The target is the RNA polymerase sigma subunit SigZ from Tenacibaculum.

Target sequence: MSFNIVWNQYRNELFNFLKSKIENKSFAEDLLQEVAIKFYKELSRGVLIENKRAWLYKVANNLIIDYYRKRVKQENISFIYKQELDIEEEPCVCELSGFVIQNYLPKEYAEPLFLSDIEKVPQKIIAKQLNLSLPATKSRIKRARVKLKELIESCVDLLFNNQGQVVDFTLKNSCELPTELKLEMQKMKINL

Starting minibinder: MDKETAEQLAEYFFKLARLLQLINALIDSDADDDDPVVQELRDIIWELKYGDDAEVFRRFRNQ

This is the structural model for those sequences.
């Protein structure tokens, strides 16, 4: 079966999958093109691909992992540099937008956590990509979640009632929020 | 700040509280992808990253 026939059959669902995993549409388009190139090259080798859909999604998943692994490395260096230069600017959980985990966690925790809990990559696939056993992968994800919890707690104190339900929260001084936003949050608490 | 922004912030931080509860439930667990606690944790993290409540932080950080 020719490249064009199979590619046209799957490209739209692959692109939707990539967009669900990559916030930046331009990067999702770049990864889609890279899947196409890898598929074309594999067909040109004469290798029989029995399940073309599964093969394409495996390649797409691998490219997503590689994309975020590269960003974790770059942002890990920047994260370390920032922490060394400005001790009073601690990481803030309020930046749980798409890059907080990668910017504020050690690489060995950020990558598996991002793949597992943001990108929802199955744990068996993560284990294969990281060259780890499945139990080791689960353990690393568990430890990464604990590190995320510690990061959140460095920014926020949660207030609980006697039944263990959260009833309010207090921002710590180390939390990097704009002053205007902090003032508005104080007004909200007063009314509660 | 208007009421909508205040509600977005409140919901965001209540989701953070829920996330912490879910992480605590998983600390000693060998839970896999199919575990309901893992599924809810992933949903909460998605909402914290991409949800409407999270947009308030991006808006203020860009000012």
């Amino acid at each position: 079966m020719s490249f064009n026939i199979v590619w046209n059959q799957y490209r739209n669902e692959l692109f939707n999958f990539l967009k669900s995993k990559i916030e930046n549409k331009s990067f999702a388009e770049d990864l889609l093109q890279e899947v196409a190139i890898k598929f074309y090259k594999e067909l040109s080798r004469g290798v029989l691909i029995e399940n073309k859909r599964a093969w394409l999604y495996k390649v797409a998943n691998n490219l997503i992992i590689d994309y975020y692994r590269k960003r974790v490395k770059q942002e890990n260096i920047s994260f370390i540099y920032k922490q060394e230069l400005d001790i009073e600017e601690e990481p803030c959980v309020c930046e749980l937008s798409g890059f907080v985990i990668q910017n504020y966690l050690p690489k060995e925790y950020a990558e598996p956590l991002f793949l597992s809990d943001i990108e929802k990559v199955p744990q068996k696939i993560i284990a294969k990509q990281l060259n780890l056993s499945l139990p080791a992968t689960k353990s690393r994800i568990k430890r990464a979640r604990v590190k995320l919890k510690e990061l959140i707690e460095s920014c926020v104190d949660l207030l609980f009632n006697n039944q263990g339900q959260v009833v309010d929260f207090t921002l710590k001084n180390s939390c990097e929020l704009p002053t205007e936003l902090k003032l508005e949050m104080q007004k909200m608490k007063i009314n509660l | 700040m208007d009421k909508e922004t205040a509600e977005q912030l409140a919901e965001y931080f209540f989701k953070l509280a829920r996330l912490l509860q879910l992480i605590n439930a998983l600390i000693d667990s060998d839970a896999d992808d199919d575990d309901p606690v893992v599924q809810e944790l992933r949903d909460i993290i998605w909402e914290l990253k991409y949800g409407d409540d999270a947009e308030v932080f991006r808006r203020f950080r860009n000012q």

Every structure and every effect on binding described here is computed, and none has been measured.

## Trial 1: F14→W/L41→A/I45→T

Each trial is compared with the reference, the best design so far, which at first is the starting minibinder. Binder F14 in helix 1 touches target V166, while in helix 2, L41 lies against target D117 and R145, and I45 against D117 and I118. With F14→W/L41→A/I45→T, computed binding goes down.

The binder shifts: W14 meets target L192, T45 keeps the old partners, and A41 has no lasting contact. Binder R42 also loses its salt bridge to target D117. Smaller side chains may seat helix 2 less well, though the replacements cannot be judged separately here.

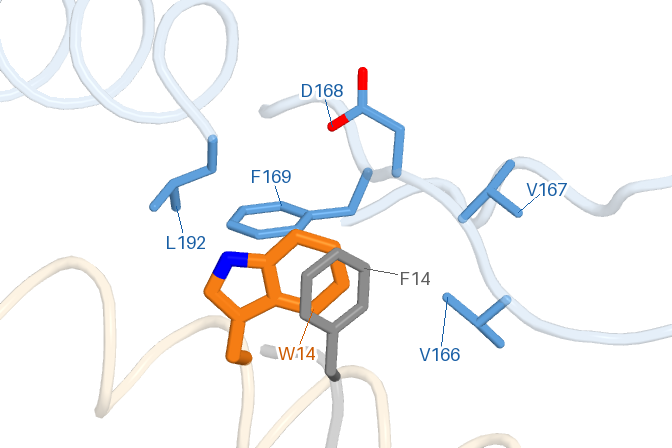
F14→W, with the old side chain in gray, the new one in orange, and target residues including V166, F169 and L192 in blue. Here and below, any dashes link polar atoms that lie close in one sampled model; a bond that most other predictions lack is treated as absent in the text.

## Trial 2: D33→M

Binder D33, in the loop between helices 1 and 2, rests against target P122 and Q123 and hydrogen-bonds to the Q123 backbone. D33→M makes predicted binding much weaker.

The variant cannot be placed reliably on the target. Methionine has no carboxylate to accept a backbone hydrogen bond, so the loop may lose an anchor.

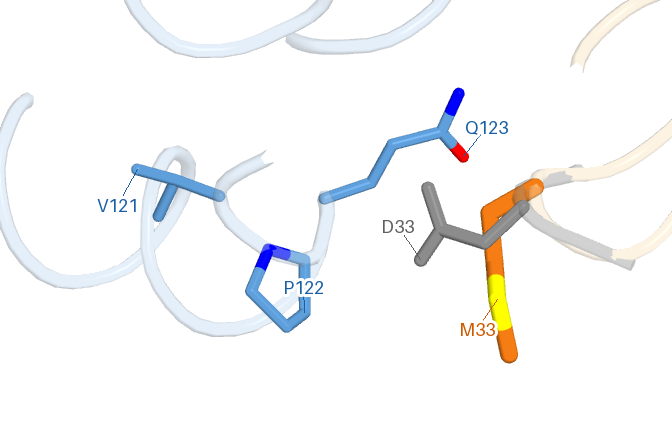
D33→M overlaid on the reference pose, beside target V121, P122 and Q123.

## Trial 3: I23→R

I23→R puts a positive charge in binder helix 1, where isoleucine lies along target R145 and K149. Predicted affinity decreases sharply.

No dependable binding arrangement emerges. Isoleucine can sit against the hydrocarbon stems of these basic residues, whereas arginine probably brings its charge too close to theirs.

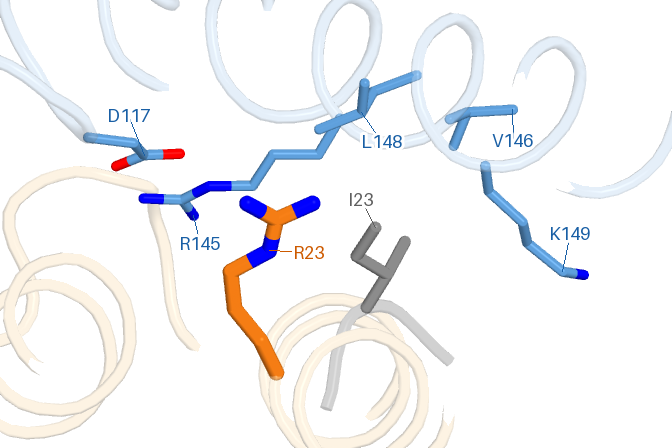
I23→R overlaid on the reference pose, near target R145, V146, L148 and K149.

## Trial 4: D33→Y

D33→Y places an aromatic ring at the binder loop position that touches target P122 and bonds to the Q123 backbone. The variant is a poorer predicted binder.

Y33 lies against target K120, V121 and P122, but the hydrogen bond is gone. The binder moves, separating its L9 from target M185 and its Y12 from target L96. The ring's surface contact apparently does not make up for the polar anchor.

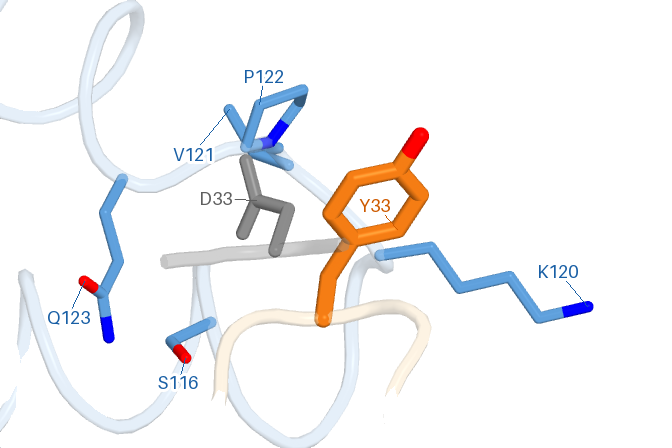
D33→Y with target K120, V121, P122 and Q123.

## Trial 5: L16→H/R42→Y

Binder L16 in helix 1 touches target L96 and I152. Binder R42 in helix 2 hydrogen-bonds to target S116, forms a salt bridge with D117 and leans against K120. Computed binding goes down steeply with L16→H/R42→Y.

The binder's placement becomes uncertain. Histidine adds polarity to a greasy patch and tyrosine cannot keep the salt bridge, so either could be responsible.

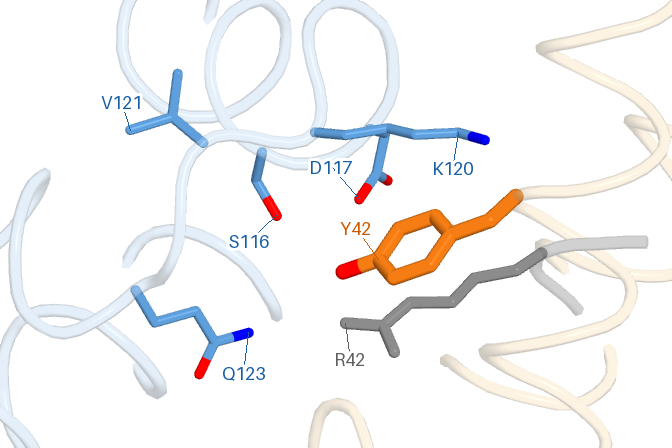
R42→Y among target S116, D117 and K120.

## Trial 6: Y12→V/F13→Y

In binder helix 1, Y12 touches target L96, and F13 occupies a hydrophobic pocket lined by target V156, F169, L171 and M185. Y12→V/F13→Y is expected to hurt binding.

V12 makes no persistent contact, and Y13 retains only target M185, although binder F14 picks up target L192. Valine may be too short, and the pocket may accommodate a hydroxyl poorly, but these effects are not separated.

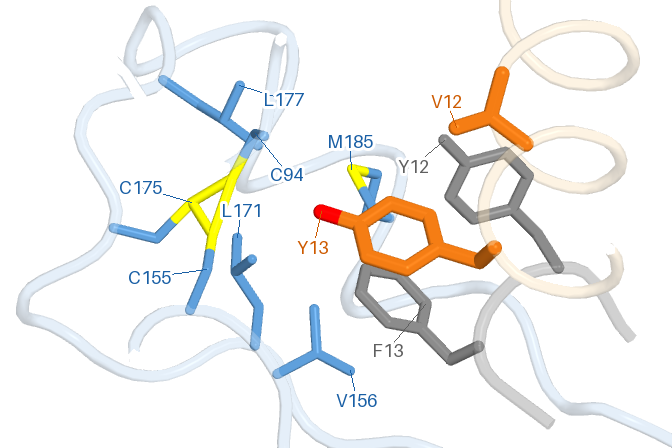
Y12→V/F13→Y near target C94, V156, L171 and M185.

## Trial 7: L41→A

L41→A, now on its own, trims the binder side chain that lies against target D117 and R145. Predicted binding is far weaker.

The complex has no well-defined geometry, which suggests that leucine's bulk helps seat helix 2. The same replacement comes with a smaller loss in trial 1, so its companions there may partly compensate, in a way the contacts leave unclear.

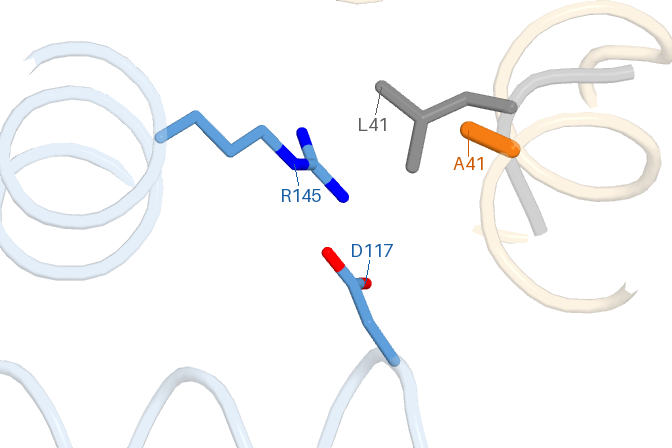
L41→A opposite target D117 and R145.

## Trial 8: F13→M/L41→Q

F13→M/L41→Q changes both the binder ring in the pocket around target V156 and L171 and the leucine beside target D117 and R145. The result is a much poorer predicted binder.

There is no trustworthy pose from which to read new contacts. Flexible methionine may fill the pocket less well, and glutamine gives up leucine's nonpolar surface, but neither can be blamed individually.

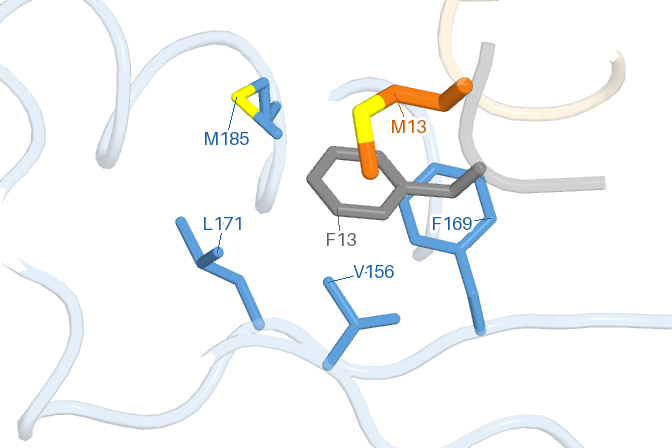
F13→M with target V156, F169, L171 and M185.

## Trial 9: L48→D/Q63→E

Binder L48 in helix 2 has no stable target contact, and the terminal Q63 only grazes target E180. L48→D/Q63→E makes both acidic, and predicted affinity decreases greatly.

The variant finds no reliable position, and the old contacts do not explain why. One possibility is that aspartate, charged and a poor helix former, disturbs the binder's own fold.

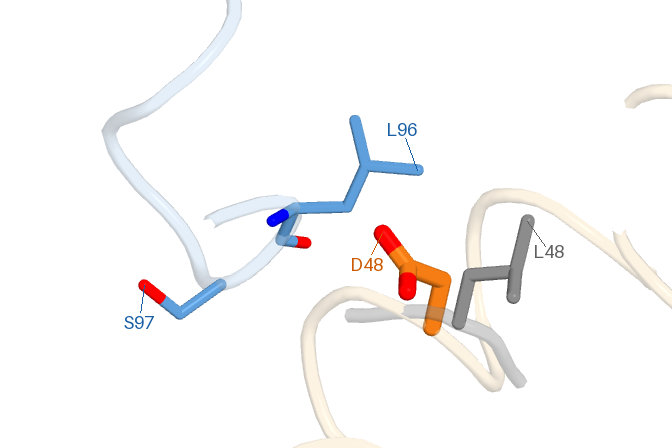
L48→D overlaid on the reference pose, near target L96 and S97.

## Trial 10: R42→Y

R42→Y alone removes the binder arginine that bonds to target S116 and D117 and touches K120, while sitting near the like charge of R145. Computed binding goes down by a large margin.

The docking is again unresolved. This replacement is enough for a loss like that in trial 5, leaving the effect of L16→H unknown. Arginine's polar bonds seem to outweigh any repulsion from target R145.

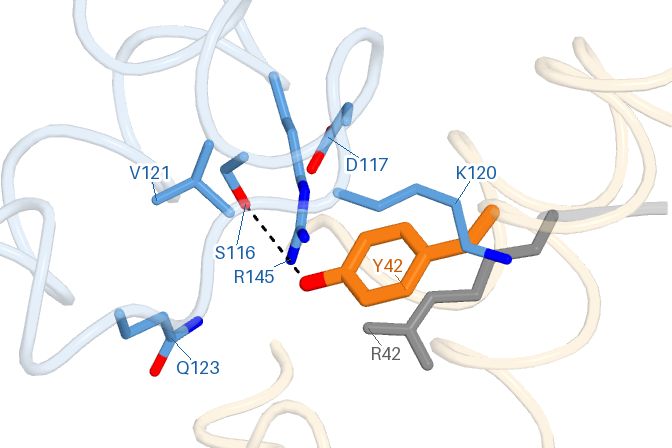
R42→Y with target S116, D117, K120 and R145.

## Trial 11: I27→F/I45→V/F57→L

Binder I27 in helix 1 brushes target K142 and V146, I45 touches target D117 and I118, and F57 in helix 3 covers target C94, L177 and L181. Predicted binding is weaker with I27→F/I45→V/F57→L.

F27 settles against target V146 and V45 keeps the same neighbours, but L57 reaches only target L181. Reduced hydrophobic coverage by helix 3 is a plausible cause, though not an isolated one.

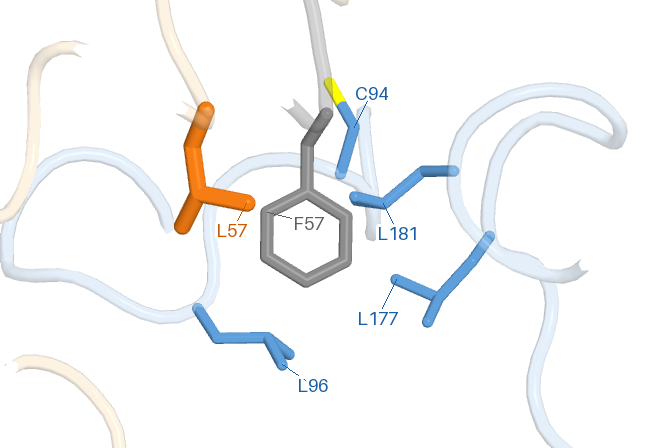
F57→L beside target C94, L96, L177 and L181.

## Trial 12: F13→K

F13→K swaps lysine for the binder ring surrounded by target V156, F169, L171 and M185. Predicted affinity decreases.

The modelled complex is too uncertain to show where lysine goes. The likely cost is losing the ring while bringing a charge to a nonpolar pocket.

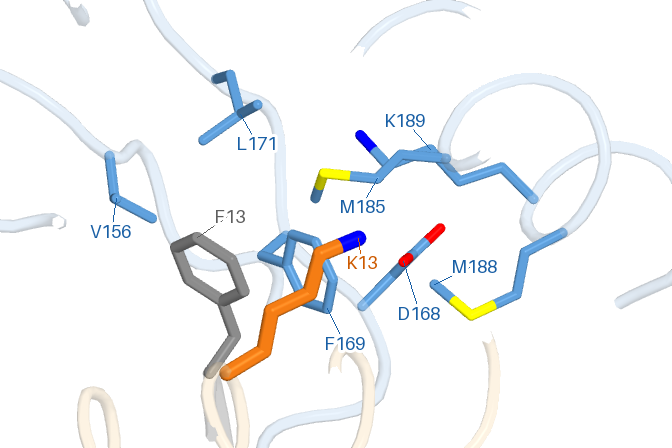
F13→K overlaid on the reference pose, among target V156, F169, L171 and M185.

## Trial 13: D33→E/K49→T/F60→W

Binder D33 holds the loop against target P122 and Q123, K49 in helix 2 touches target I118, and F60 in helix 3 touches target E180 and L181. With D33→E/K49→T/F60→W, computed binding goes up, and this variant becomes the reference.

E33 preserves the hydrogen bond to the target Q123 backbone, T49 skims target S97, G98 and I118, and W60 reaches target V93. The pose adjusts, bringing binder M1 to target P178 and A6 to target E180, while binder F57 leaves target L177. Keeping the loop's carboxylate while adding a broader ring may explain the gain, but the credit belongs to the set.

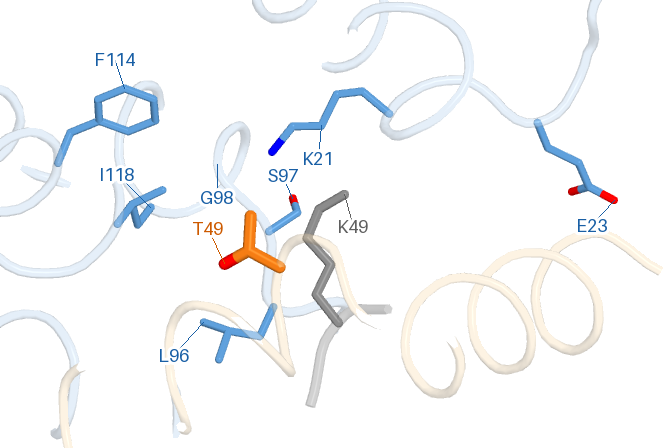
K49→T near target S97, G98 and I118.

## Trial 14: I45→M

In the new reference, binder I45 still rests against target D117 and I118. I45→M is expected to help binding, and it is carried forward.

M45 keeps those partners and extends to target L113 and L148. Elsewhere, binder T49 closes in on target I118, while L41 loses target R145. The longer, unbranched side chain probably reaches hydrophobic surface that isoleucine, valine and threonine cannot.

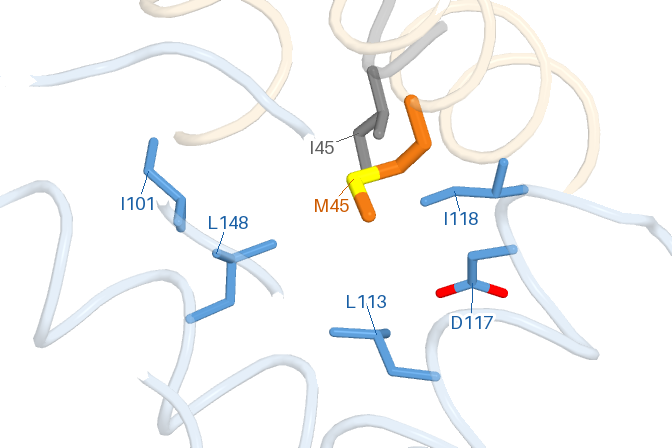
I45→M among target L113, D117, I118 and L148.

## Trial 15: L9→I/D35→S

Binder L9 in helix 1 touches target L181, while D35 in the loop has no regular target partner. L9→I/D35→S gives a better predicted binder, and both replacements join the reference.

I9 still touches target L181, and S35 remains unengaged. Binder F14 takes over target F169 from F13, and binder L16 gains target F99, while contacts from binder A17 to target L158 and Q21 to target F160 disappear. These exchanges offer no clear explanation for the gain.

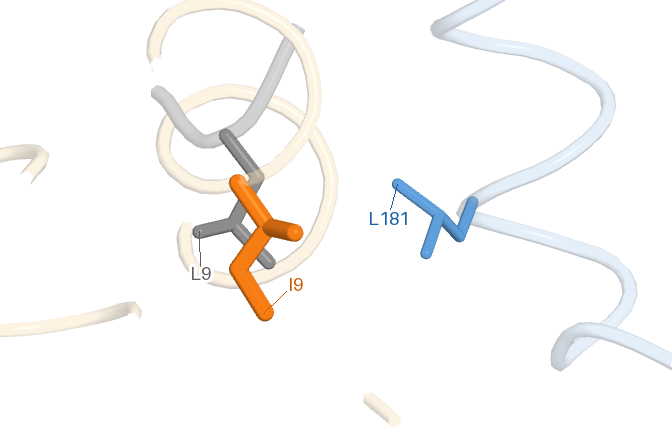
L9→I beside target L181.

## Trial 16: W60→N

Binder W60 now spans target V93 and L181. W60→N substitutes a small polar side chain, and predicted binding is weaker, so tryptophan stays.

N60 has no sustained contact, and the binder shifts, with its M1 moving from target P178 back to E184. The large ring likely holds helix 3 against the target and helps set the binder's orientation.

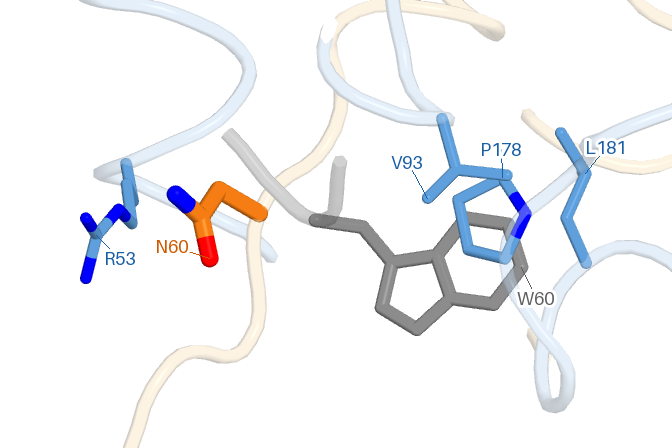
W60→N with target R53, V93, P178 and L181.

## The resulting design and its lessons

The best design is the reference from trial 15, carrying L9→I/D33→E/D35→S/I45→M/K49→T/F60→W. Its predicted binding is far stronger than that of the start, and its interface is modelled with confidence.

Final sequence: MDKETAEQIAEYFFKLARLLQLINALIDSDADEDSPVVQELRDIMWELTYGDDAEVFRRWRNQ

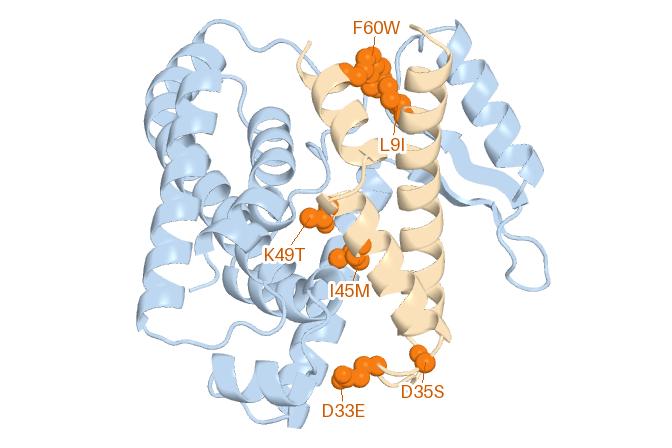
The final complex, with the target in pale blue, the binder in pale orange, and side chains that differ from the start as orange spheres.

The predictions favor a nonpolar face on binder helix 1. Phenylalanine suits position 13, where it ends up against target V93, L171 and M185, and isoleucine suits position 23, along target R145, L148 and K149. On helix 2, they favor leucine's bulk at 41 and methionine's reach at 45, toward target L113 and L148. On helix 3, they favor a large aromatic at 60 and, less certainly, at 57.

The preferred polar anchors are binder R42, bonded to target S116 and D117, and an acidic side chain at binder position 33, bonded to the target Q123 backbone. The computed outcomes argue against replacing these anchors with hydrophobic or aromatic residues, placing positive charge at binder positions 13 or 23, or shrinking 41 or 60. Making binder positions 48 and 63 acidic together is also expected to hurt greatly, so a position with little target contact should not be assumed free to change.